Mutating a minibinder against an Actinomycetes peptidase

The target was a peptidase from an Actinomycetes bacterium, or possibly one domain of it: MTLRVTSKHVEAILEQSRVEYPDECCGVILGPEGSDRAEILKPMINAAHSPTFYEFDSKDLLALYRDAEDNSQEIVVVYHSHTETEAYPSRTDIAYASEPNAHYVLVSTRKEIAPENEFRSYRIIDGVVSEEDVEIVEVL

The starting minibinder was: MDKFLEFAARDFRARVQRFFFKFEEEVEESEEDIEELFEKFLEELMDFLSNFIEDLYEFLWELFNQ

All structures and outcomes here were computed, and none was measured in an experiment.

The first design changed R to H at position 15, R to D at 18 and F to A at 21. In the starting binder, our initial reference, both arginines formed salt bridges with target E55 and lay against Y96, while binder F21 touched target A95. According to the model, these mutations likely diminished binding greatly. The binder could no longer be placed reliably, so there were no contacts to inspect. Removing both positive charges and putting an acid near target E55 was a possible cause.

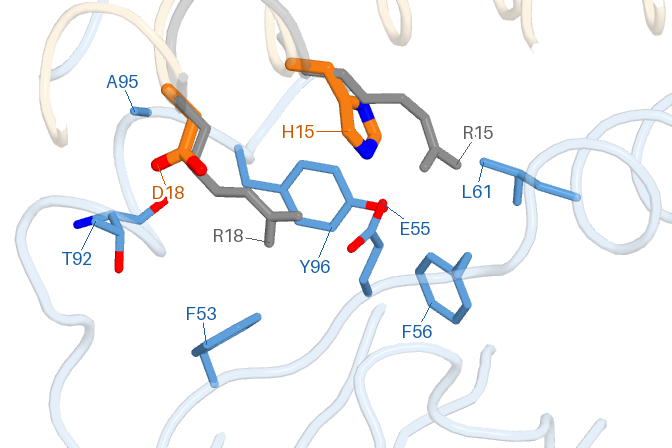
R to H at 15 and R to D at 18, overlaid on the earlier pose, with old side chains gray, new ones orange and target residues, including E55 and Y96, blue. In every panel, a dashed line is a polar contact in that particular model; the text counts only contacts that most of the models share.

The next design changed only F to V at position 21, where the ring had reached from the first helix to target A95. The mutant was expected to bind more avidly than the reference, and took its place. Valine nestled against target R91, T92 and A95, although binder Q17 stopped packing against A95. A compact, branched side chain probably fitted this target helix better than a ring.

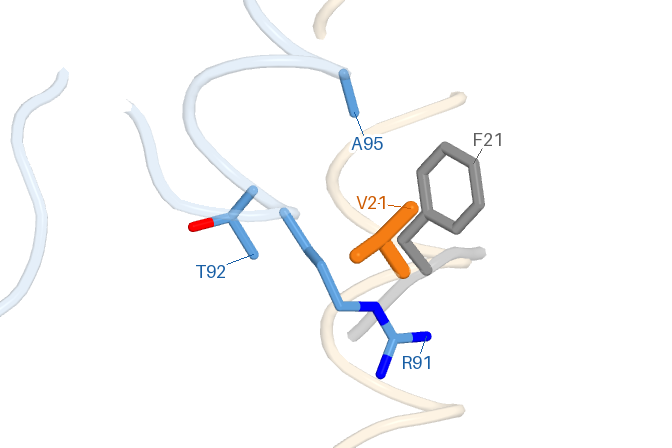
F to V at 21, beside target R91, T92 and A95.

Then came R to K at position 10, F to L at 59 and E to R at 62. Binder R10 had engaged target E99 and the S98 backbone, F59 had covered target L62 and A63, and E62 had no stable partner. In the prediction, this binder bound worse. K10 kept the salt bridge but hydrogen-bonded to target Y65, L59 met target S58, K59 and L62, and R62 lay against target K59. That pairing of positive charges may have hurt, as may binder F4 losing target Y65 and R66.

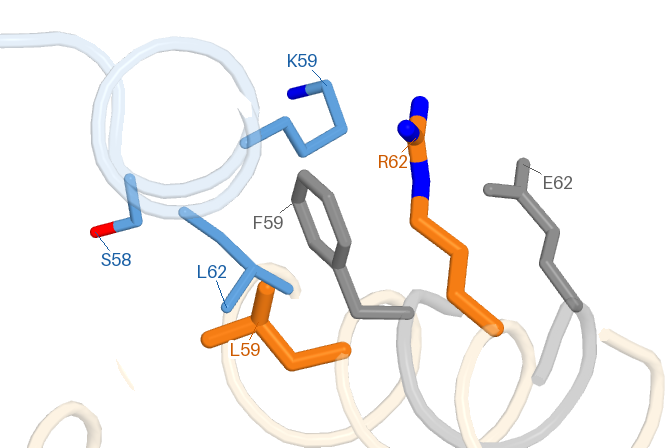
F to L at 59 and E to R at 62 near target S58, K59 and L62, with the old binder overlaid on the new pose.

Another design combined D to F at position 11, E to D at 25 and F to E at 59. Binder D11 had only grazed target L61 and S98, E25 had paired with target R91, and F59 had rested on target L62 and A63. The computed result was essentially unaltered binding, so the reference stayed. F11 reached target S58, L61 and Y96, D25 kept its salt bridge, and E59 added one to target R66. Losses, including the bridge from binder E28 to target R91, may have offset these gains.

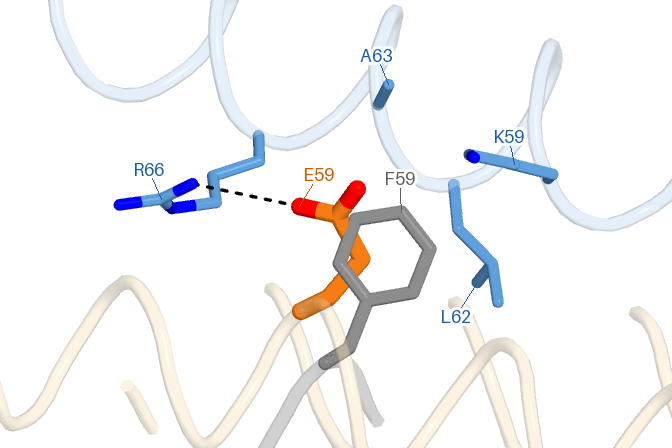
F to E at 59, beside target K59, L62, A63 and R66.

The first helix next received K to F at position 3, F to V at 7 and Q to W at 17. Binder K3 had made only glancing contacts, F7 had sat among target L61, L62, Y65, I75 and E99, and Q17 had hydrogen-bonded to the target A95 backbone. The predicted effect on binding was negative. F3 found target Y65 and E69, but V7 retained only target L61 and Y65, and W17 leaned on A95 without the hydrogen bond. The new rings apparently did not repay what was lost.

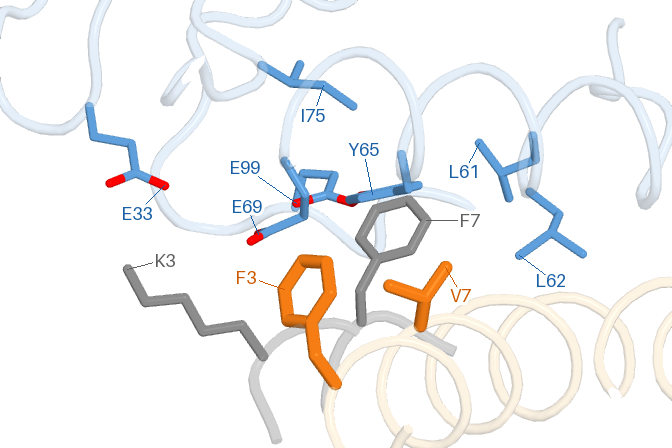
F to V at 7 and K to F at 3, with target L61, L62, Y65 and E69.

The following design changed M to R at position 1, which had no steady partner, and L to I at 63, which brushed target R66. By the model's account this likely enhanced binding, and it became the reference. Neither new side chain held a steady contact, so their own contacts did not explain the gain. It may have been indirect, since binder E62 now paired with target R66, K22 touched target T92, and D55 packed against target S58.

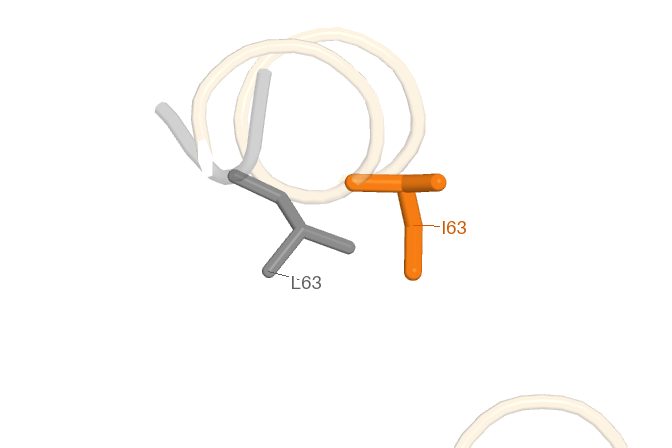
L to I at 63, with the old binder overlaid on the new pose and no target residue close enough to draw.

Next were K to Q at position 3, E to Q at 25 and E to S at 58. Binder K3 had skimmed the target, whereas E25 and E58 formed salt bridges with target R91 and K59, respectively. This mutant was predicted to bind far less avidly than the reference. Both bridges disappeared, although Q25 still lay along R91, and binder R15 lost target E55 and the F56 backbone. Poorer charge pairing was the likely reason, though no single mutation could be blamed.

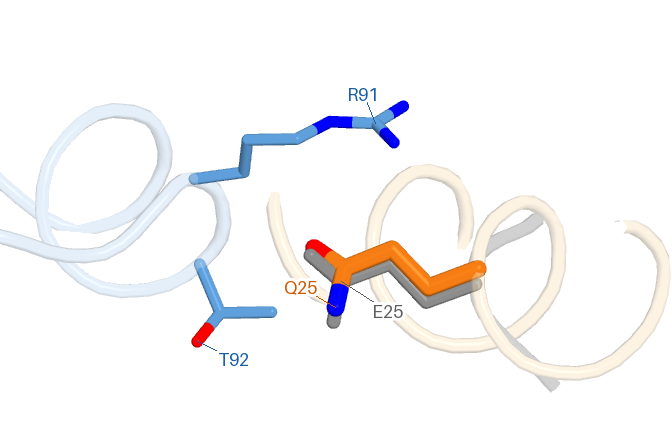
E to Q at 25, beside target R91 and T92.

A broader design changed F to S at position 7, R to T at 15, N to K at 51 and F to E at 59. Binder F7 had filled the patch around target L61 and Y65, and R15 had engaged target E55, F56, S58 and Y96. N51 had been free, and F59 had touched target L62. With these mutations the binder was modelled as binding better, and it became the reference. The smaller S7 and T15 kept only target Y65 and Y96, respectively, but K51 paired with target D57, E59 with target R66, and the existing R1 with target D70. Together the new salt bridges may have outweighed the lost contacts.

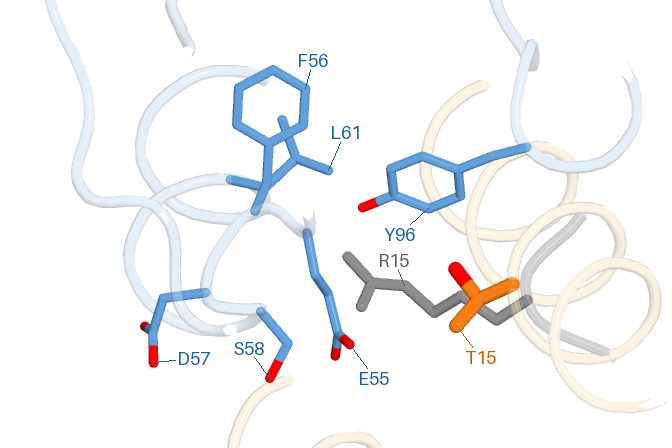
R to T at 15, with target E55, F56, S58 and Y96.

On that background came R to H at position 18, E to Q at 24, D to E at 55 and E to D at 59. Binder R18 had paired with target E55 while lying across F53, T92 and Y96. E24 had paired with target R91, D55 had hydrogen-bonded to target S58 and the K59 backbone, and E59 had paired with target R66. The mutations produced much weaker predicted binding, with no trustworthy docking arrangement. Each looked conservative, but together they presumably disturbed the reach or charge of too many contacts.

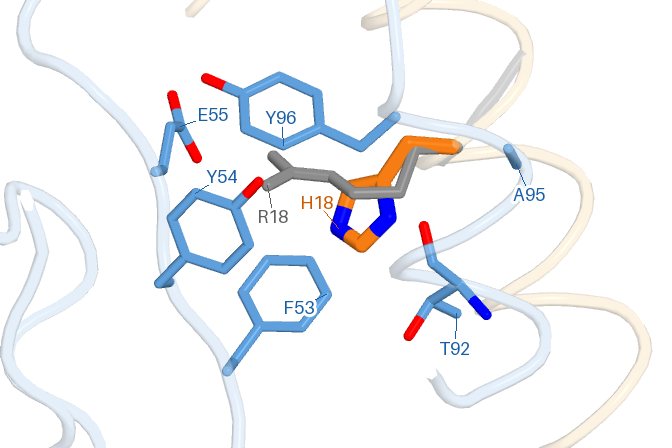
R to H at 18, overlaid on the earlier pose near target F53, E55, T92 and Y96.

A single mutation, E to D at position 25, shortened an acid that both packed against target R91 and paired with its charge. The computed effect was about neutral, and E25 was retained. D25 preserved the salt bridge without the packing, while binder E28 lost its own bridge to R91. Side-chain length seemed to matter little here.

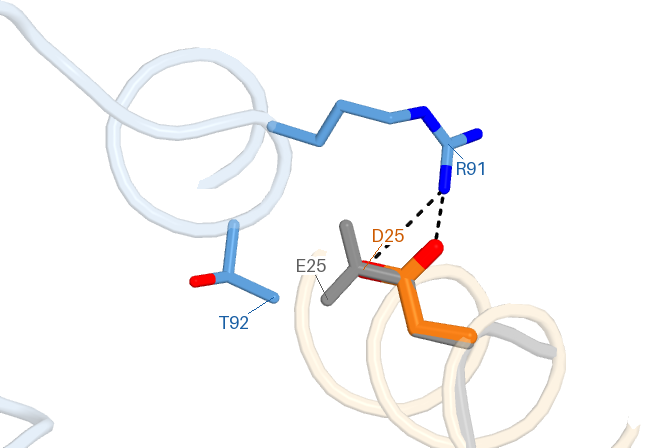
E to D at 25, beside target R91 and T92.

The next design changed D to Y at position 11, R to M at 18 and E to I at 62. Binder D11 had touched target L61 and Y65, R18 had held target E55 and the Y54 backbone, and E62 had scarcely reached target R66. The model indicated that binding was likely enhanced, and this became the reference. Y11 spread across target S58, L61, Y65 and Y96 and hydrogen-bonded to the S58 backbone. M18 gave up the polar links but lay against target F53, T92, A95 and Y96, and I62 rested on target R66. Better burial of nonpolar surface was a reasonable explanation for the combined gain.

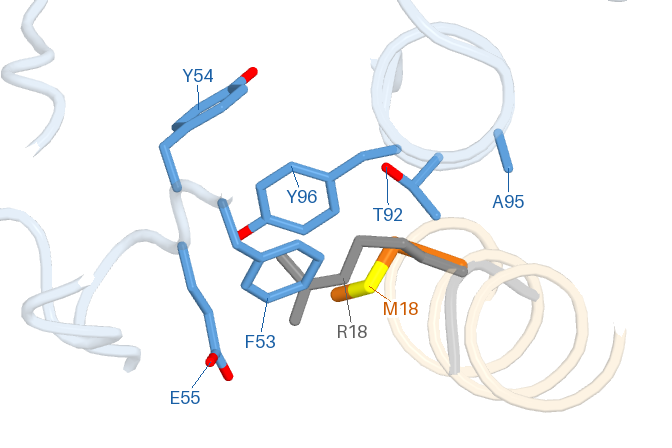
R to M at 18, among target F53, E55, T92, A95 and Y96.

Another combined R to E at position 1, E to F at 24, F to I at 52 and E to M at 59. Binder R1, E24 and E59 had formed salt bridges with target D70, R91 and R66, respectively, and F52 had touched target L62. So altered, the binder was predicted to bind far worse. All those bridges went, F24 and I52 found no stable partners, and M59 only grazed target L62. Binder T15 and M18 also lost packing, suggesting that the whole interface had loosened.

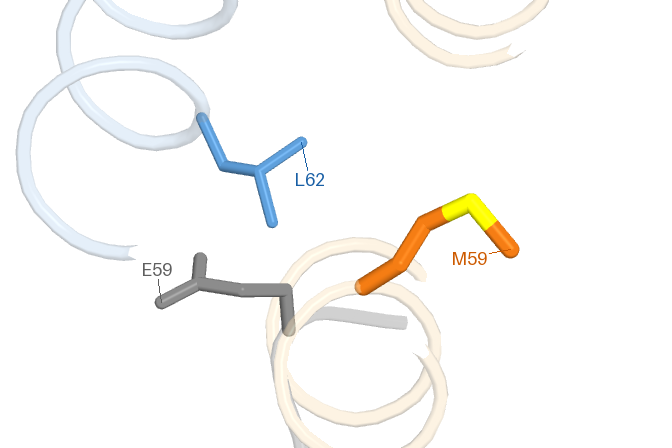
E to M at 59 near target L62, with the old binder overlaid on the new pose.

Then A to L at position 8 was paired with D to S at 55. Binder A8 had lightly touched target L62 and Y65, and D55 had hydrogen-bonded to target S58 and the K59 backbone, despite sitting near the like charge of target D57. The modelled result was weaker binding. L8 packed against target L62 while binder F4 lost that contact, and S55 kept the backbone bond but not the bond to S58. Either competition for L62 or the missing hydrogen bond could have been responsible.

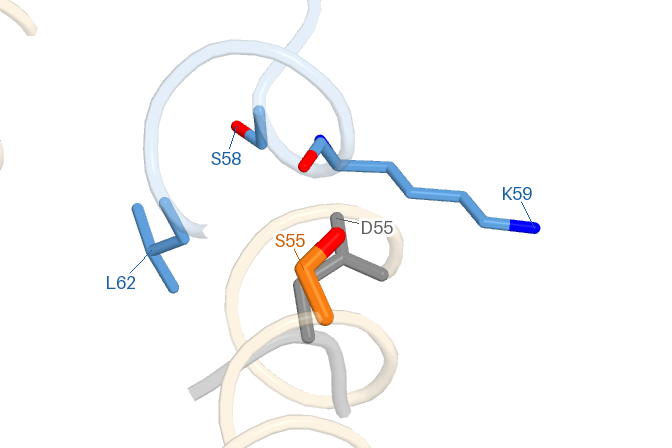
D to S at 55, beside target S58, K59 and L62.

D to L at position 55, made alone, put a nonpolar side chain in place of that same hydrogen-bonding aspartate. The predicted effect was strongly negative. Leucine still touched target S58 and K59 but bonded to neither, and binder E59 lost its packing against target L62, A63 and R66. The aspartate's hydrogen bonds probably seated the second helix and were worth more than any repulsion from target D57 cost.

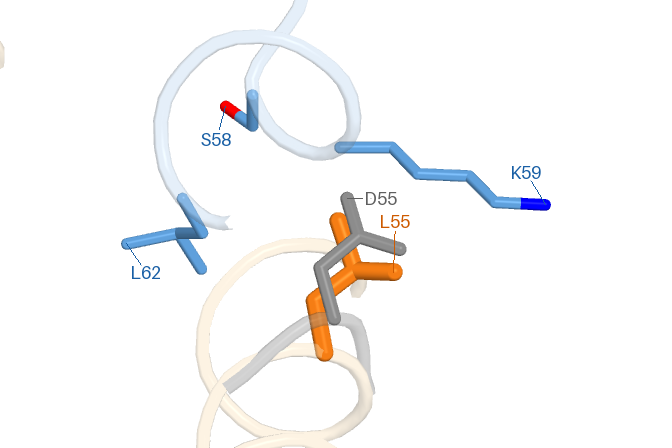
D to L at 55, beside target S58, K59 and L62.

Next came Y to F at position 11 and E to L at 28. Binder Y11 had hydrogen-bonded to the target S58 backbone, and E28 had paired with target R91. From the model, these likely had no appreciable effect on binding, and the reference stood. Both interactions vanished, as did the bridge from binder R1 to target D70, but F11 kept all the tyrosine's packing partners. The ring seemed to matter more than its hydroxyl, and E28 was perhaps redundant beside binder E24 and E25.

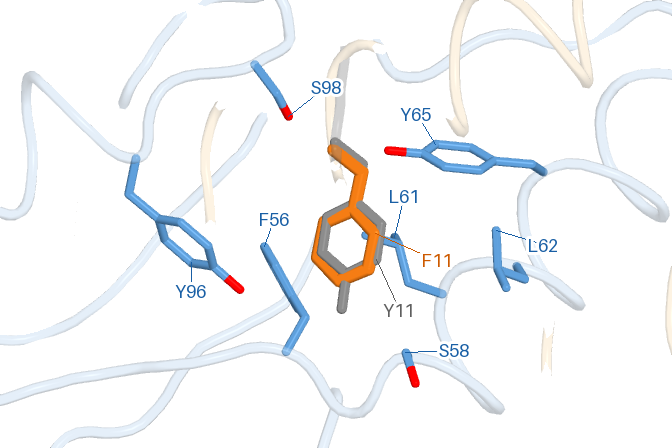
Y to F at 11, among target S58, L61, Y65 and Y96.

R to N at position 1 replaced the terminal arginine that paired with target D70. The mutant was expected to bind much as the reference did, and was not carried forward. N1 made a backbone hydrogen bond with target E69 instead. Either that compensated, or a salt bridge at a probably mobile chain end had contributed little.

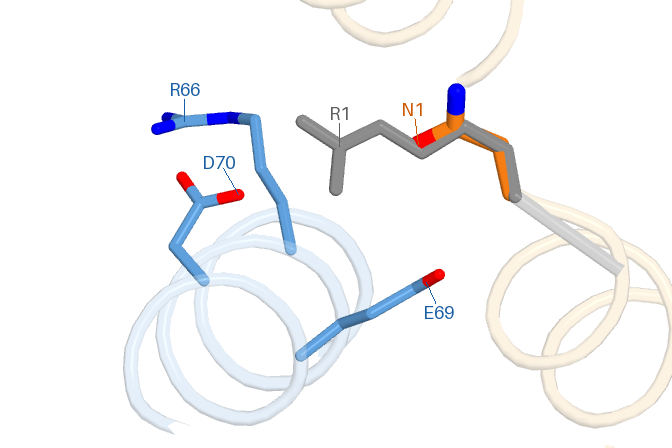
R to N at 1, near target R66, E69 and D70.

E to Y at position 59 replaced the glutamate that lay across target L62, A63 and R66 and paired with the arginine. It produced far weaker computed binding. Tyrosine touched only R66, binder I62 and I63 both lost that residue, and binder D55 no longer packed against target S58. A bulky neutral ring apparently could not substitute for an acid holding this helix against the target.

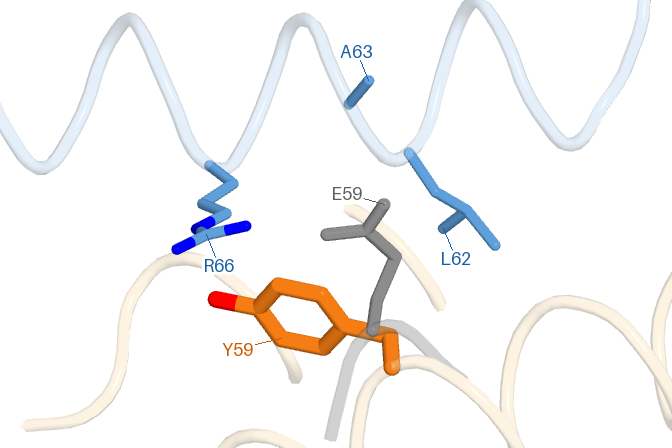
E to Y at 59, beside target L62, A63 and R66.

F to M at position 4 exchanged a ring that rested on target L62, Y65 and R66. With methionine there, the binder was predicted to bind about the same, and F4 stayed. M4 lost target L62 but kept Y65, R66 and a backbone hydrogen bond with target E69. A flexible hydrophobic side chain seemed sufficient.

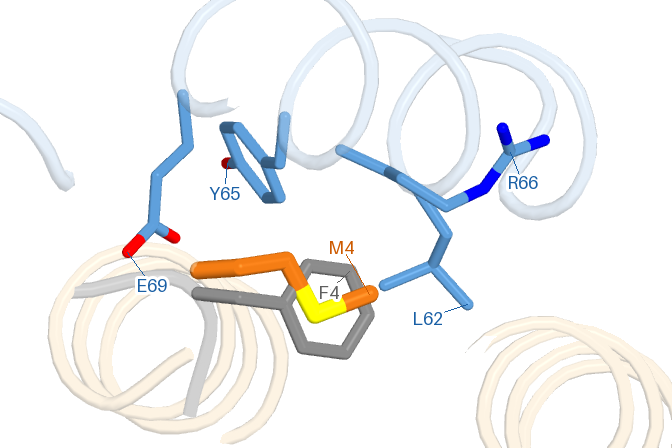
F to M at 4, with target L62, Y65, R66 and E69.

The best design overall was the one that introduced Y11, M18 and I62, inheriting R1, S7, T15, V21, K51, E59 and I63 from earlier references. Its interface was modelled with confidence, and it was predicted to bind far better than the start. Its sequence was: RDKFLESAARYFRATVQMFFVKFEEEVEESEEDIEELFEKFLEELMDFLSKFIEDLYEELWIIFNQ

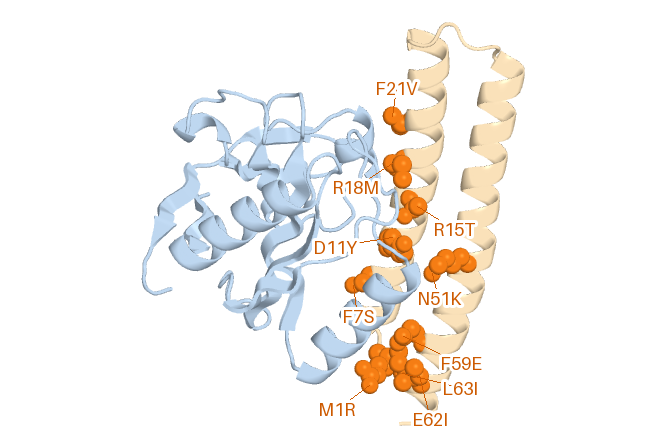
The final complex, with the target pale blue, the binder pale orange and side chains that differ from the start as orange spheres.

Taken together, the predictions favored a nonpolar center flanked by matched charges. On the binder's first helix, that meant F or M at 4 against target Y65 and R66, an aromatic ring at 11 against target L61, Y65 and Y96, methionine at 18 against target F53 and Y96, and a compact valine at 21 against target T92 and A95. Only the valine's gain was isolated. Acids at 24 and 25 faced target R91, with either E or D serving at 25, and binder R10 paired with target E99. On the second helix, the clearest preferences were aspartate at 55, hydrogen-bonded to target S58 and the K59 backbone, and glutamate at 59, paired with target R66. Binder K51 added a bridge to target D57.

The predictions tolerated losing the charge at binder position 1 or 28, and small residues at 7 and 15 when new salt bridges came with them. They argued against leucine at 55 and tyrosine at 59 and, on the weaker evidence of combined mutations, against histidine or aspartate at 18 and against removing several interface salt bridges without replacing them.